# Tuning a minibinder against an archaeal DUF424 protein

The target is a DUF424 family protein from a Candidatus Bathyarchaeota archaeon, or possibly one domain of it. The binding site lies mostly on β-strands, with a few helical and loop residues alongside.

Target sequence: MSKDFYMKEHAVGSTKIIGACDRELLGKTIRDETGLEVNVVERFYGGRLVDEEELLRSISDASSVNLIGNRVVKTVIEKGFGRMDNAKKIGGVMFMMIIRI

Starting binder, a helical design of 72 residues: QERAERALRLIAATLAILPENKDQVIEAFKAIAGERVNALPGLPQYTPEELRAMSNEELNAYFEEAERRLRQ

Backbone model:
């Protein structure tokens, strides 16, 4: 399987927060015409390269998952972890936050 | 009610470790907790533009106050 995603796990107290993004987006700043921007900061998203299987395994036990990228967002929604109407788009790139309560 | 409290804690924690993406945090707040928070008596209500204009410290304080009132 291709390793298409960067993913990093963060422990905040007793909670696990995941940052994940499409491989090509790491380190970029994405802006739209209104001046809104999303930063794909290496500190938050720049962990290990993972394929779809490892990504889905990791997010299944996370408290929240923060996604940026059209491929990672679509993958997660297709597998039932999120809803498309919770995704937002800036500069043609989807992003979303999933909270597993 | 307990779910909204947990959601606000996770949103605030995300803002603390990802302050660069305030817009993403505001959209998550609106999608997940906004209706419950907007129904709280005595808590100021802000438009998305007003929330974006807050500093990260002010925004986090607002989320914490909303969480506190949900617990009551």
């Amino acid at each position: 399987m291709s390793k298409d995603f960067y993913m990093k796990e963060h422990a905040v107290g007793s909670t696990k927060i995941i940052g994940a993004c499409d491989r090509e987006l790491l380190g970029k700043t994405i802006r739209d015409e209104t001046g809104l921007e999303v930063n794909v900061v290496e500190r938050f998203y720049g962990g290990r390269l993972v394929d779809e299987e490892e990504l889905l395994r990791s997010i299944s036990d996370a408290s929240s998952v923060n996604l940026i990228g059209n491929r990672v967002v679509k993958t997660v929604i297709e597998k039932g972890f999120g809803r498309m109407d919770n995704a937002k788009k800036i500069g043609g790139v989807m992003f979303m936050m999933i909270i597993r309560i | 009610q307990e779910r909204a409290e947990r959601a606000l804690r996770l949103i605030a924690a995300t803002l603390a470790i990802l302050p660069e993406n305030k817009d993403q945090v505001i959209e998550a707040f609106k999608a997940i907790a906004g209706e419950r928070v907007n129904a709280l008596p005595g808590l100021p209500q802000y438009t998305p533009e007003e929330l974006r204009a807050m500093s990260n410290e002010e925004l986090n304080a607002y989320f914490e106050e909303a969480e506190r009132r949900l617990r009551q």

The binder meets the target mainly through its first two helices and the loop between them. Each candidate mutates the running best and is compared with it. All structures and effects on binding here come from computation, not experiment.

## 1. R6G + E20K + D23K

Predicted affinity after R6G + E20K + D23K is reduced. In the starting binder, R6 rests on target I101, loop residue E20 forms a salt bridge with target R43, and D23 grazes target L36 and E37. Lysine at 20 could repel R43, but the variant cannot be placed reliably, so this remains a guess.

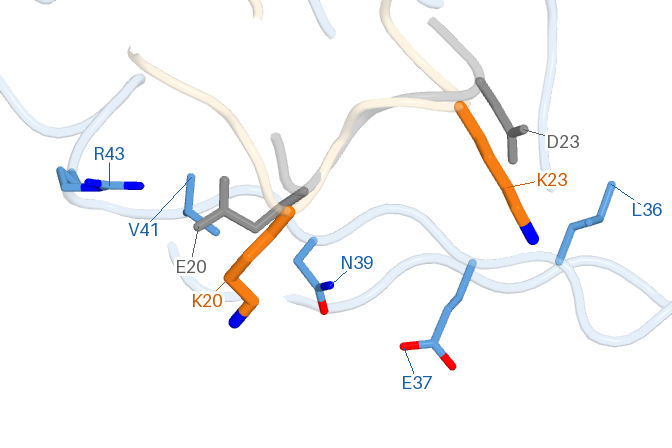
Binder mutations E20K and D23K near target L36, E37, N39 and R43, with old side chains gray, new ones orange and target residues blue. In every panel, a dashed line is a polar contact in that particular model; some don't hold up in repeat predictions, and the text doesn't count them.

## 2. E20T + A31V + R52K

The E20T + A31V + R52K variant is predicted to be a weaker binder than the running best. Threonine cannot reproduce E20's salt bridge. The other mutations alter a faint contact with target N86 and one with target L36. With the binding geometry uncertain, the three effects cannot be separated.

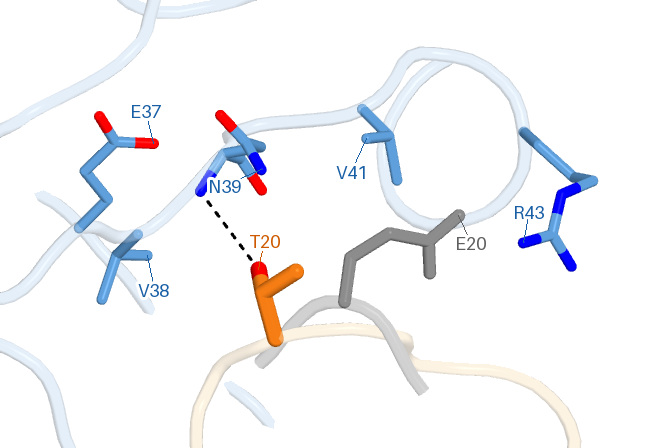
Binder mutation E20T beside target N39, V41 and R43.

## 3. I17G + Q24E

According to the prediction, I17G + Q24E binds worse than the running best. Glycine removes a binder side chain nestled among target H10, V12, I17 and F44, while glutamate brings charge to a position touching target F95. Either could be costly, and no trustworthy complex emerges to distinguish them.

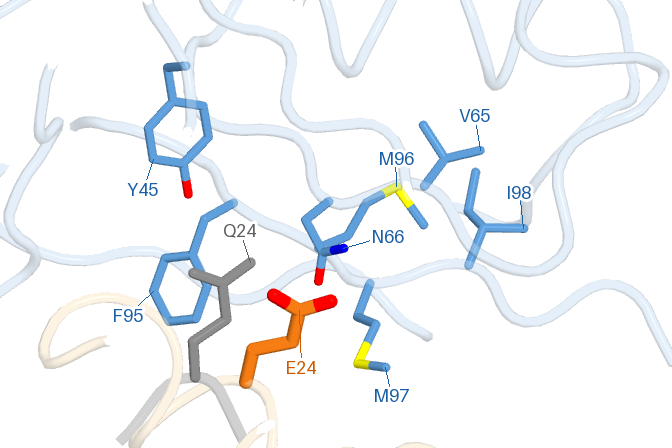
Binder mutation Q24E, overlaid on the earlier design's pose, near target N66, F95 and M97.

## 4. E20Q + A28G

With E20Q + A28G in place, predicted binding falls. Glutamine keeps glutamate's shape but not its charge, and glycine removes the methyl group that meets target M97. The placement is again unreliable. All three changes at binder position 20 hint that its charge matters, though none comes alone.

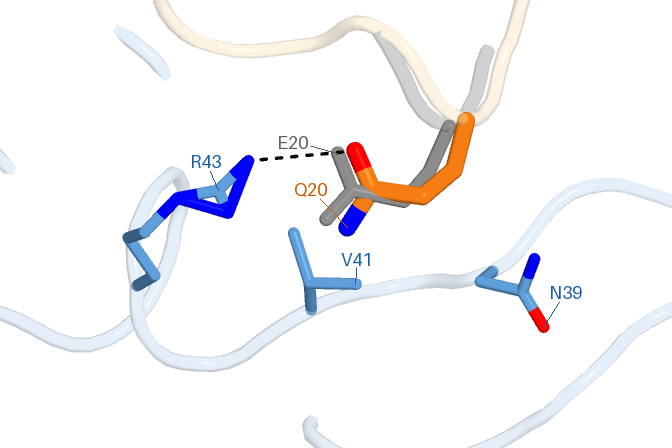
Binder mutation E20Q beside target N39, V41 and R43.

## 5. P19L

Introducing P19L is expected to lower binding, and the model finds no convincing arrangement. Binder P19 only brushes target R43, so its value may lie in stiffening the loop that presents E20 and N21. The starting design remains the running best.

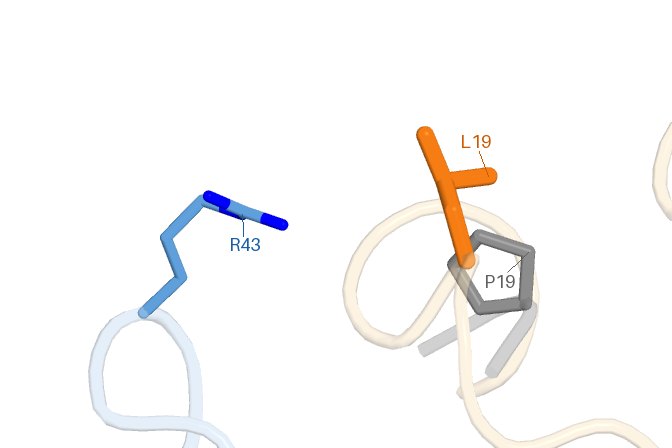
Binder mutation P19L near target R43.

## 6. Q24M

Predicted affinity after Q24M is improved. Glutamine at this helix 2 position leans only on target F95, whereas methionine also reaches V38, N66 and I68. A flexible, nonpolar side chain probably fills this largely hydrophobic hollow better than an amide. The mutation is carried forward.

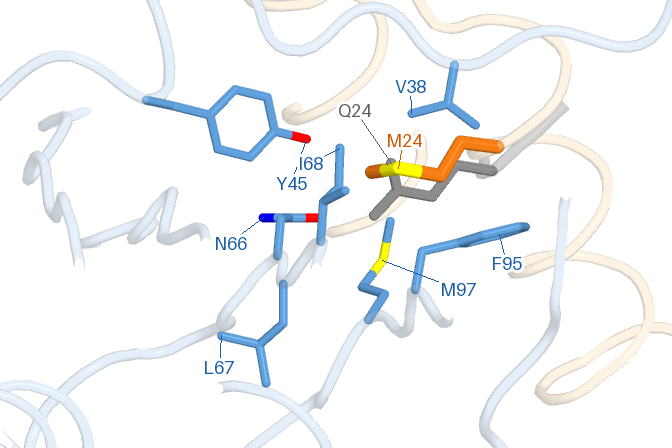
Binder mutation Q24M among target V38, N66, I68 and F95.

## 7. I17L + A31T + N60R

The I17L + A31T + N60R variant is modelled as a stronger binder than the running best. Binder L17 keeps isoleucine's partners and the backbone hydrogen bond to target R43. T31 settles against target N86, where alanine only skimmed target K88, and position 60 has no lasting target contact either way. The new contact may help, but it is not isolated. All three mutations are kept.

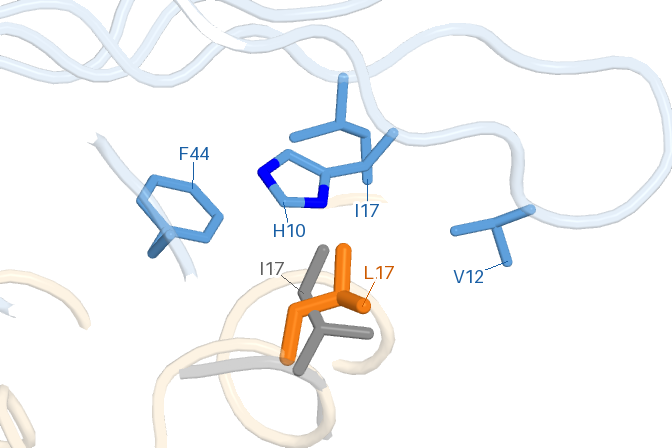
Binder mutation I17L among target H10, V12, I17 and F44.

## 8. D23M + I32F

The prediction has D23M + I32F binding better than the running best. Binder position 23 gives up a hydrogen bond to the backbone of target E37, keeps target L36 and adds target F95, a nonpolar setting that plausibly suits methionine. F32 retains isoleucine's contact with target I99, which now meets binder I11 instead of L10. Both mutations go forward.

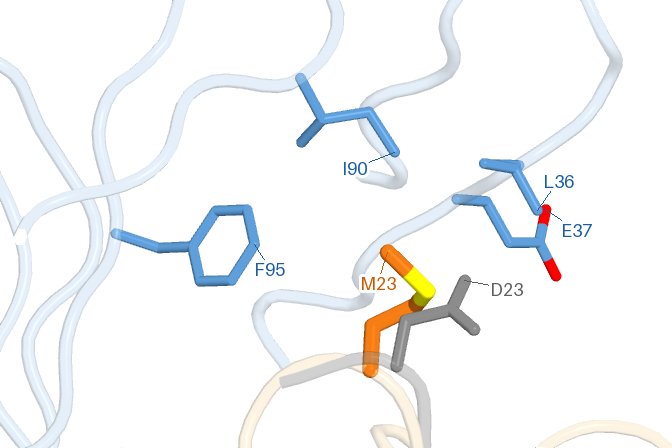
Binder mutation D23M near target L36, E37, I90 and F95.

## 9. A7G + L10M + E27D

With A7G + L10M + E27D in place, computed binding falls. Glycine loosens helix 1's contact with target I99, and the shorter aspartate keeps target K88 but loses F95. Binder M10 adds target S64 and I99 to its contact with S63, yet more contacts at one position do not guarantee a better design.

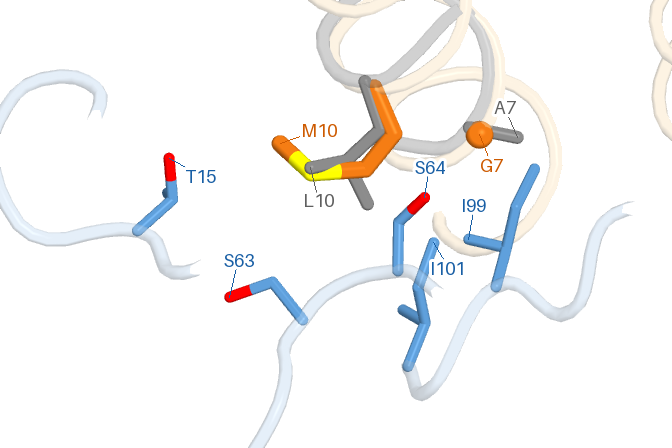
Binder mutations L10M and A7G near target S63, S64, I99 and I101.

## 10. N21Q + M24F

Introducing N21Q + M24F is expected to lower binding sharply. Binder Q21 still hydrogen-bonds to the backbone of target N39 and adds a bond to target Y45, but sits less snugly against N39, and binder E20 loses its backbone bond there. F24 keeps target I68 and F95 while losing N66. The longer amide and rigid ring may both strain a close fit.

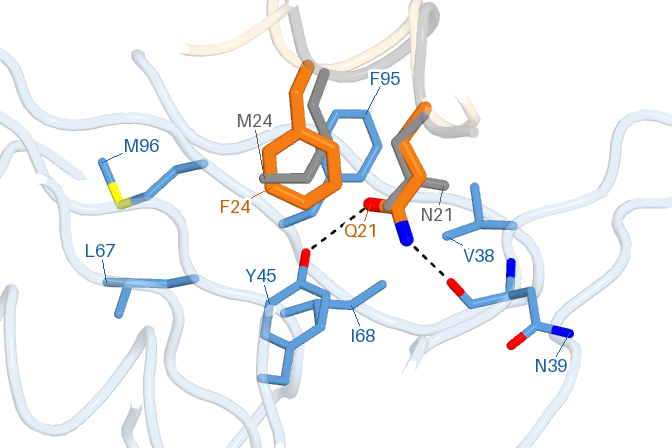
Binder mutations M24F and N21Q near target N39, Y45, I68 and F95.

## 11. E5A + A13L + A28G

Predicted affinity after E5A + A13L + A28G is improved. Binder position 5 stays off the interface, while L13 takes over target V12 from binder L17. G28 largely withdraws from target M97, but binder M24 and V25 now reach it, and M24 also gains target M96. Glycine may let helix 2 settle closer, although A28G also appears in the unfavorable candidate 4 and is not tested alone. This becomes the running best.

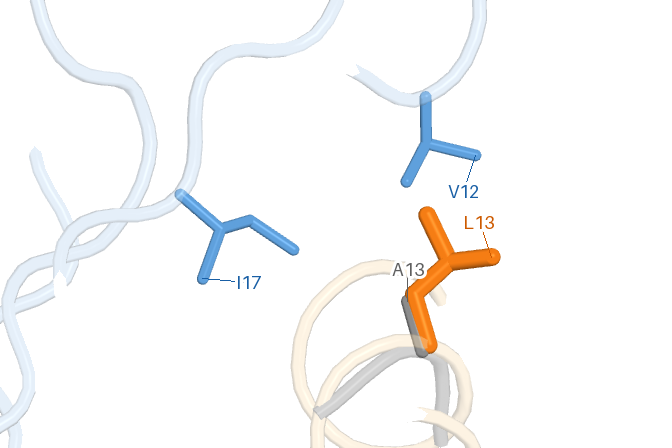
Binder mutation A13L beside target V12 and I17.

## 12. L13S + M23L + F32I

The L13S + M23L + F32I variant is predicted to be a weaker binder than the running best. Serine scarcely reaches target V12. Binder L23 keeps target F95 but trades L36 and I90 for V38, and I32 lets go of target I98 and I99. Despite a new hydrogen bond from binder T14 to target S64, the lost nonpolar coverage probably dominates.

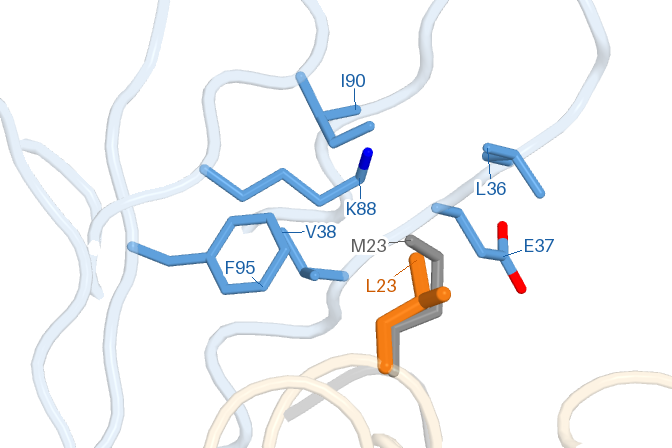
Binder mutation M23L near target L36, V38, I90 and F95.

## 13. E20L + M23V + M24Y + T31L

According to the prediction, E20L + M23V + M24Y + T31L binds far worse than the running best. Binder L20 loses both the salt bridge and the backbone bond to target N39, V23 retains only target L36, and L31 stays on target N86. Y24 loses target I68 but hydrogen-bonds to N66 and the backbones of L67 and M96. Those bonds apparently cannot offset the losses, which include binder L17's bond to target R43.

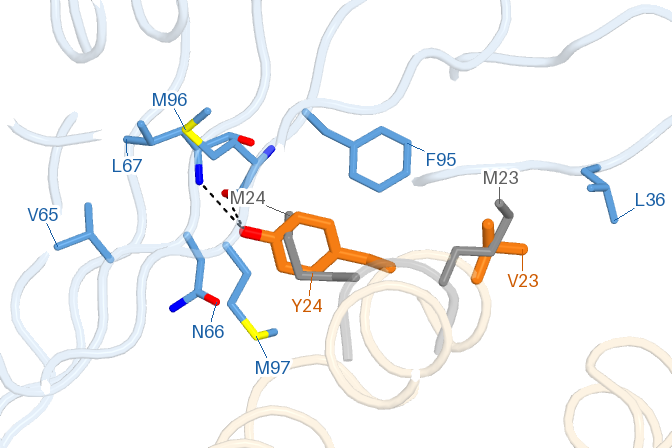
Binder mutations M24Y and M23V near target L36, N66, L67, F95 and M96.

## 14. K30F

With K30F in place, predicted binding stays about level. Neither side chain at this helix 2 position engages the target consistently. Binder M24 exchanges target N66, I68 and M96 for V38, and binder F32 gains target M97, with no clear net effect. The mutation is not adopted here.

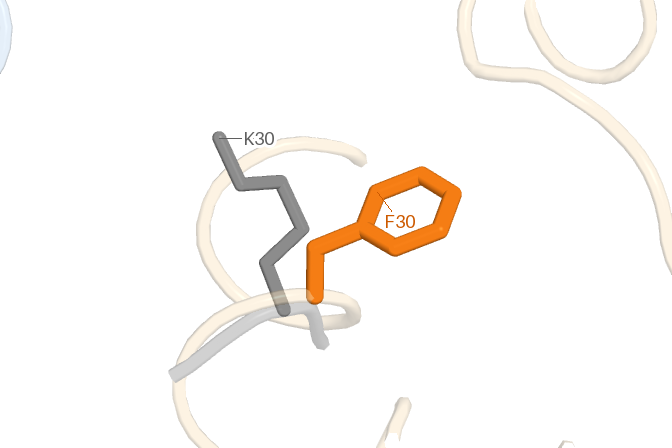
Binder mutation K30F, with no target residue close enough to show.

## 15. R3M + A7L

Introducing R3M + A7L is expected to lower binding substantially. Both new side chains lie against target I101, but binder position 7 leaves target I99. Further along helix 1, I11 loses target I99 and T14 loses target M97, while L10 picks up other partners. The bulkier leucine may be levering the helix out of place.

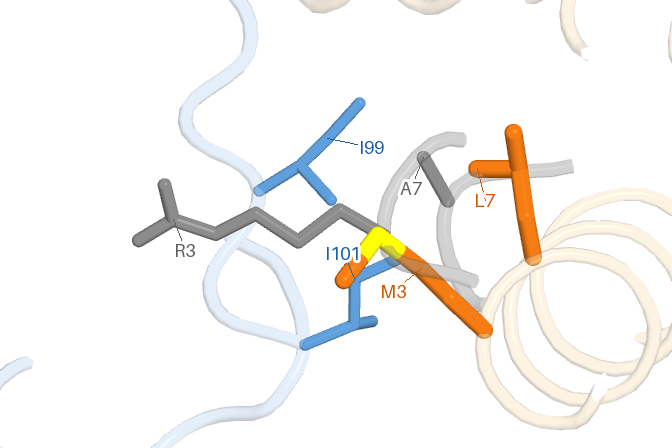
Binder mutations A7L and R3M beside target I99 and I101.

## 16. E27A

Predicted affinity after E27A is greatly reduced. Alanine still touches target K88 and F95, though it offers no negative charge to the lysine. Binder M24 shifts away from target N66, I68 and M96, but a similar shift costs little in candidate 14. The contacts do not explain so large a drop.

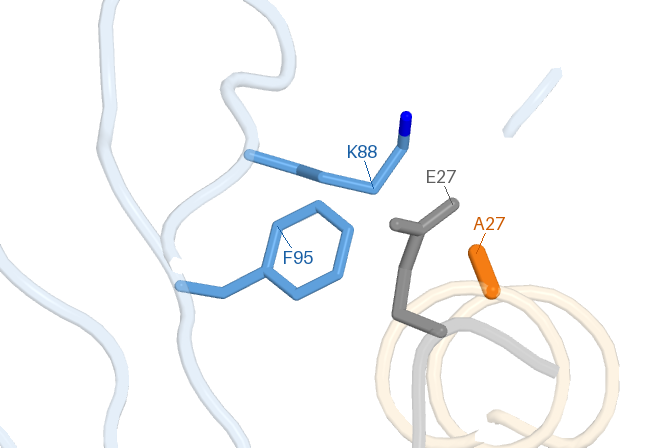
Binder mutation E27A beside target K88 and F95.

## 17. L13R + L18P + V25I

The L13R + L18P + V25I variant is modelled as a much weaker binder than the running best. Binder R13 keeps target V12 and hydrogen-bonds to T15, while I25 loosens its hold on target M97. P18 abandons target F44 and Y45 for R43, and the backbone bonds from binder L17 and E20 disappear. Proline restricts backbone shape, so a distorted loop is a plausible cause.

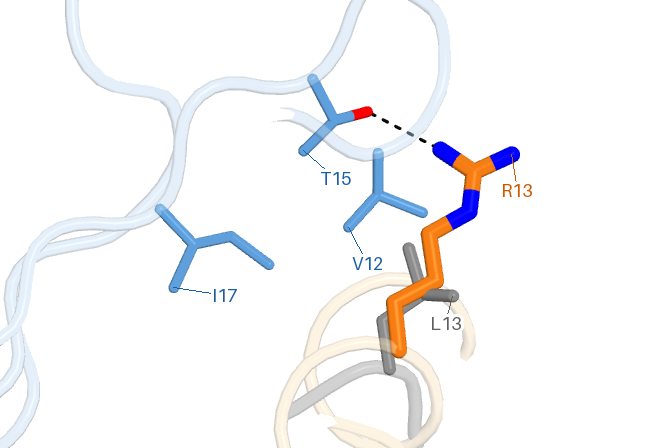
Binder mutation L13R near target V12, T15 and I17.

## 18. P41A

The prediction has P41A binding far worse than the running best. This binder loop position makes no stable target contact with either residue, yet binder F32 loses target I98 and I99. The proline may help position helix 2 indirectly, though the contacts cannot establish that.

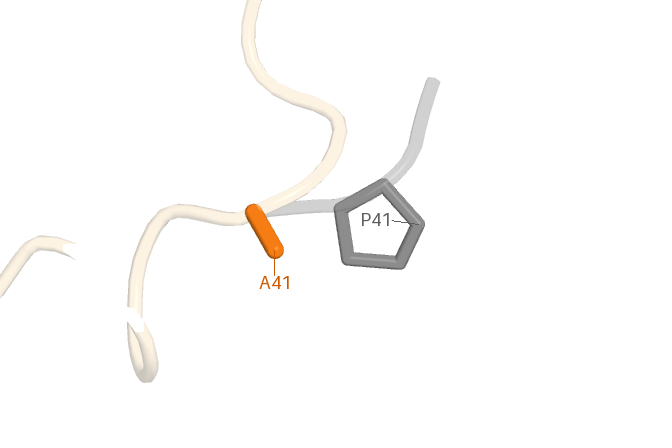
Binder mutation P41A, with the old binder overlaid on the new pose and no target residue near enough to show.

## 19. A12L + E27A + K30F + R36E

With A12L + E27A + K30F + R36E in place, predicted binding rises. Binder positions 12, 30 and 36 stay off the interface, A27 only grazes target K88 and F95, and binder M23 gains target V38. These small changes leave the gain unexplained. E27A alone is strongly unfavorable and K30F alone is neutral, so a mutation's effect evidently can depend on its company. All four are kept.

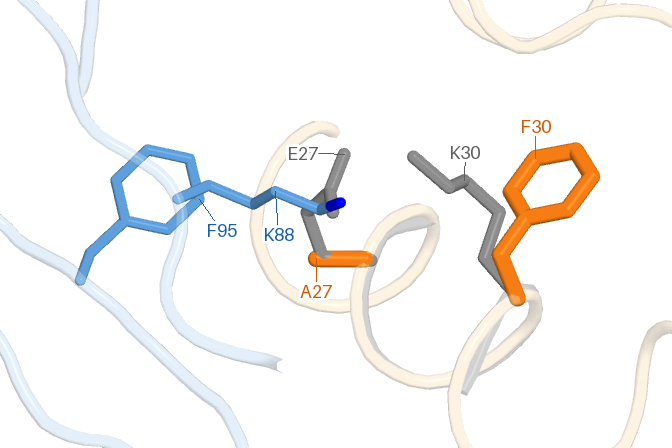
Binder mutations E27A and K30F, with target K88 and F95.

## The resulting design

Candidate 19 is the best design overall, with a confidently modelled interface and far better predicted binding than the start. It combines the mutations from candidates 6, 7, 8, 11 and 19.

Final sequence: QERAARALRLILLTLALLPENKMMVIAGFFTFAGEEVNALPGLPQYTPEELRAMSNEELRAYFEEAERRLRQ

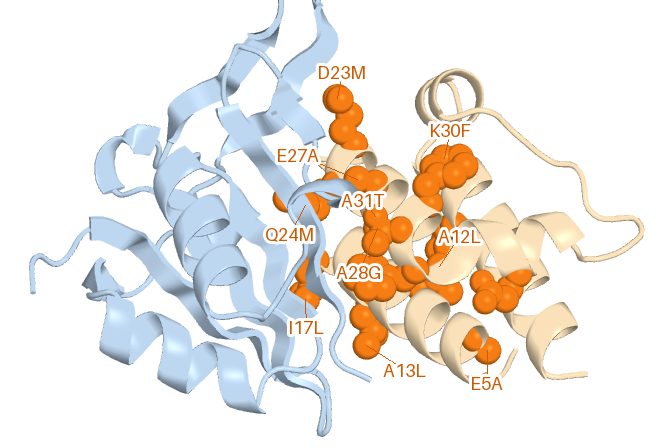
The final complex, with the target pale blue, the binder pale orange and side chains that differ from the start as orange spheres.

## What this target wants from a binder

The predictions favor nonpolar coverage of the target's strands. The clearest single gain is methionine at binder position 24, which ends up against target N66, I68 and F95 through M97. Evidence from combined mutations also supports M23 over target L36, V38, I90 and F95, and F32 over target I98 and I99. Along helix 1, the favored pattern is a small A7, with L10 and I11 beside it on target I99, then leucines at 13, 17 and 18 covering target H10, V12, I17 and F44.

In the binder's first loop, the models favor an acidic E20 facing target R43 and a short amide, N21, bonding to the backbone of target N39. Prolines 19 and 41 are worth keeping despite little or no target contact.

The predictions disfavor variants with aromatic rings at binder position 24, shorter side chains at 23, bulk at 7, proline at 18 or no acid at 20, although each is seen only alongside other mutations. Removing the acid at 27 is disfavored alone and tolerated only in the final combination, so it should be judged with the rest of the design.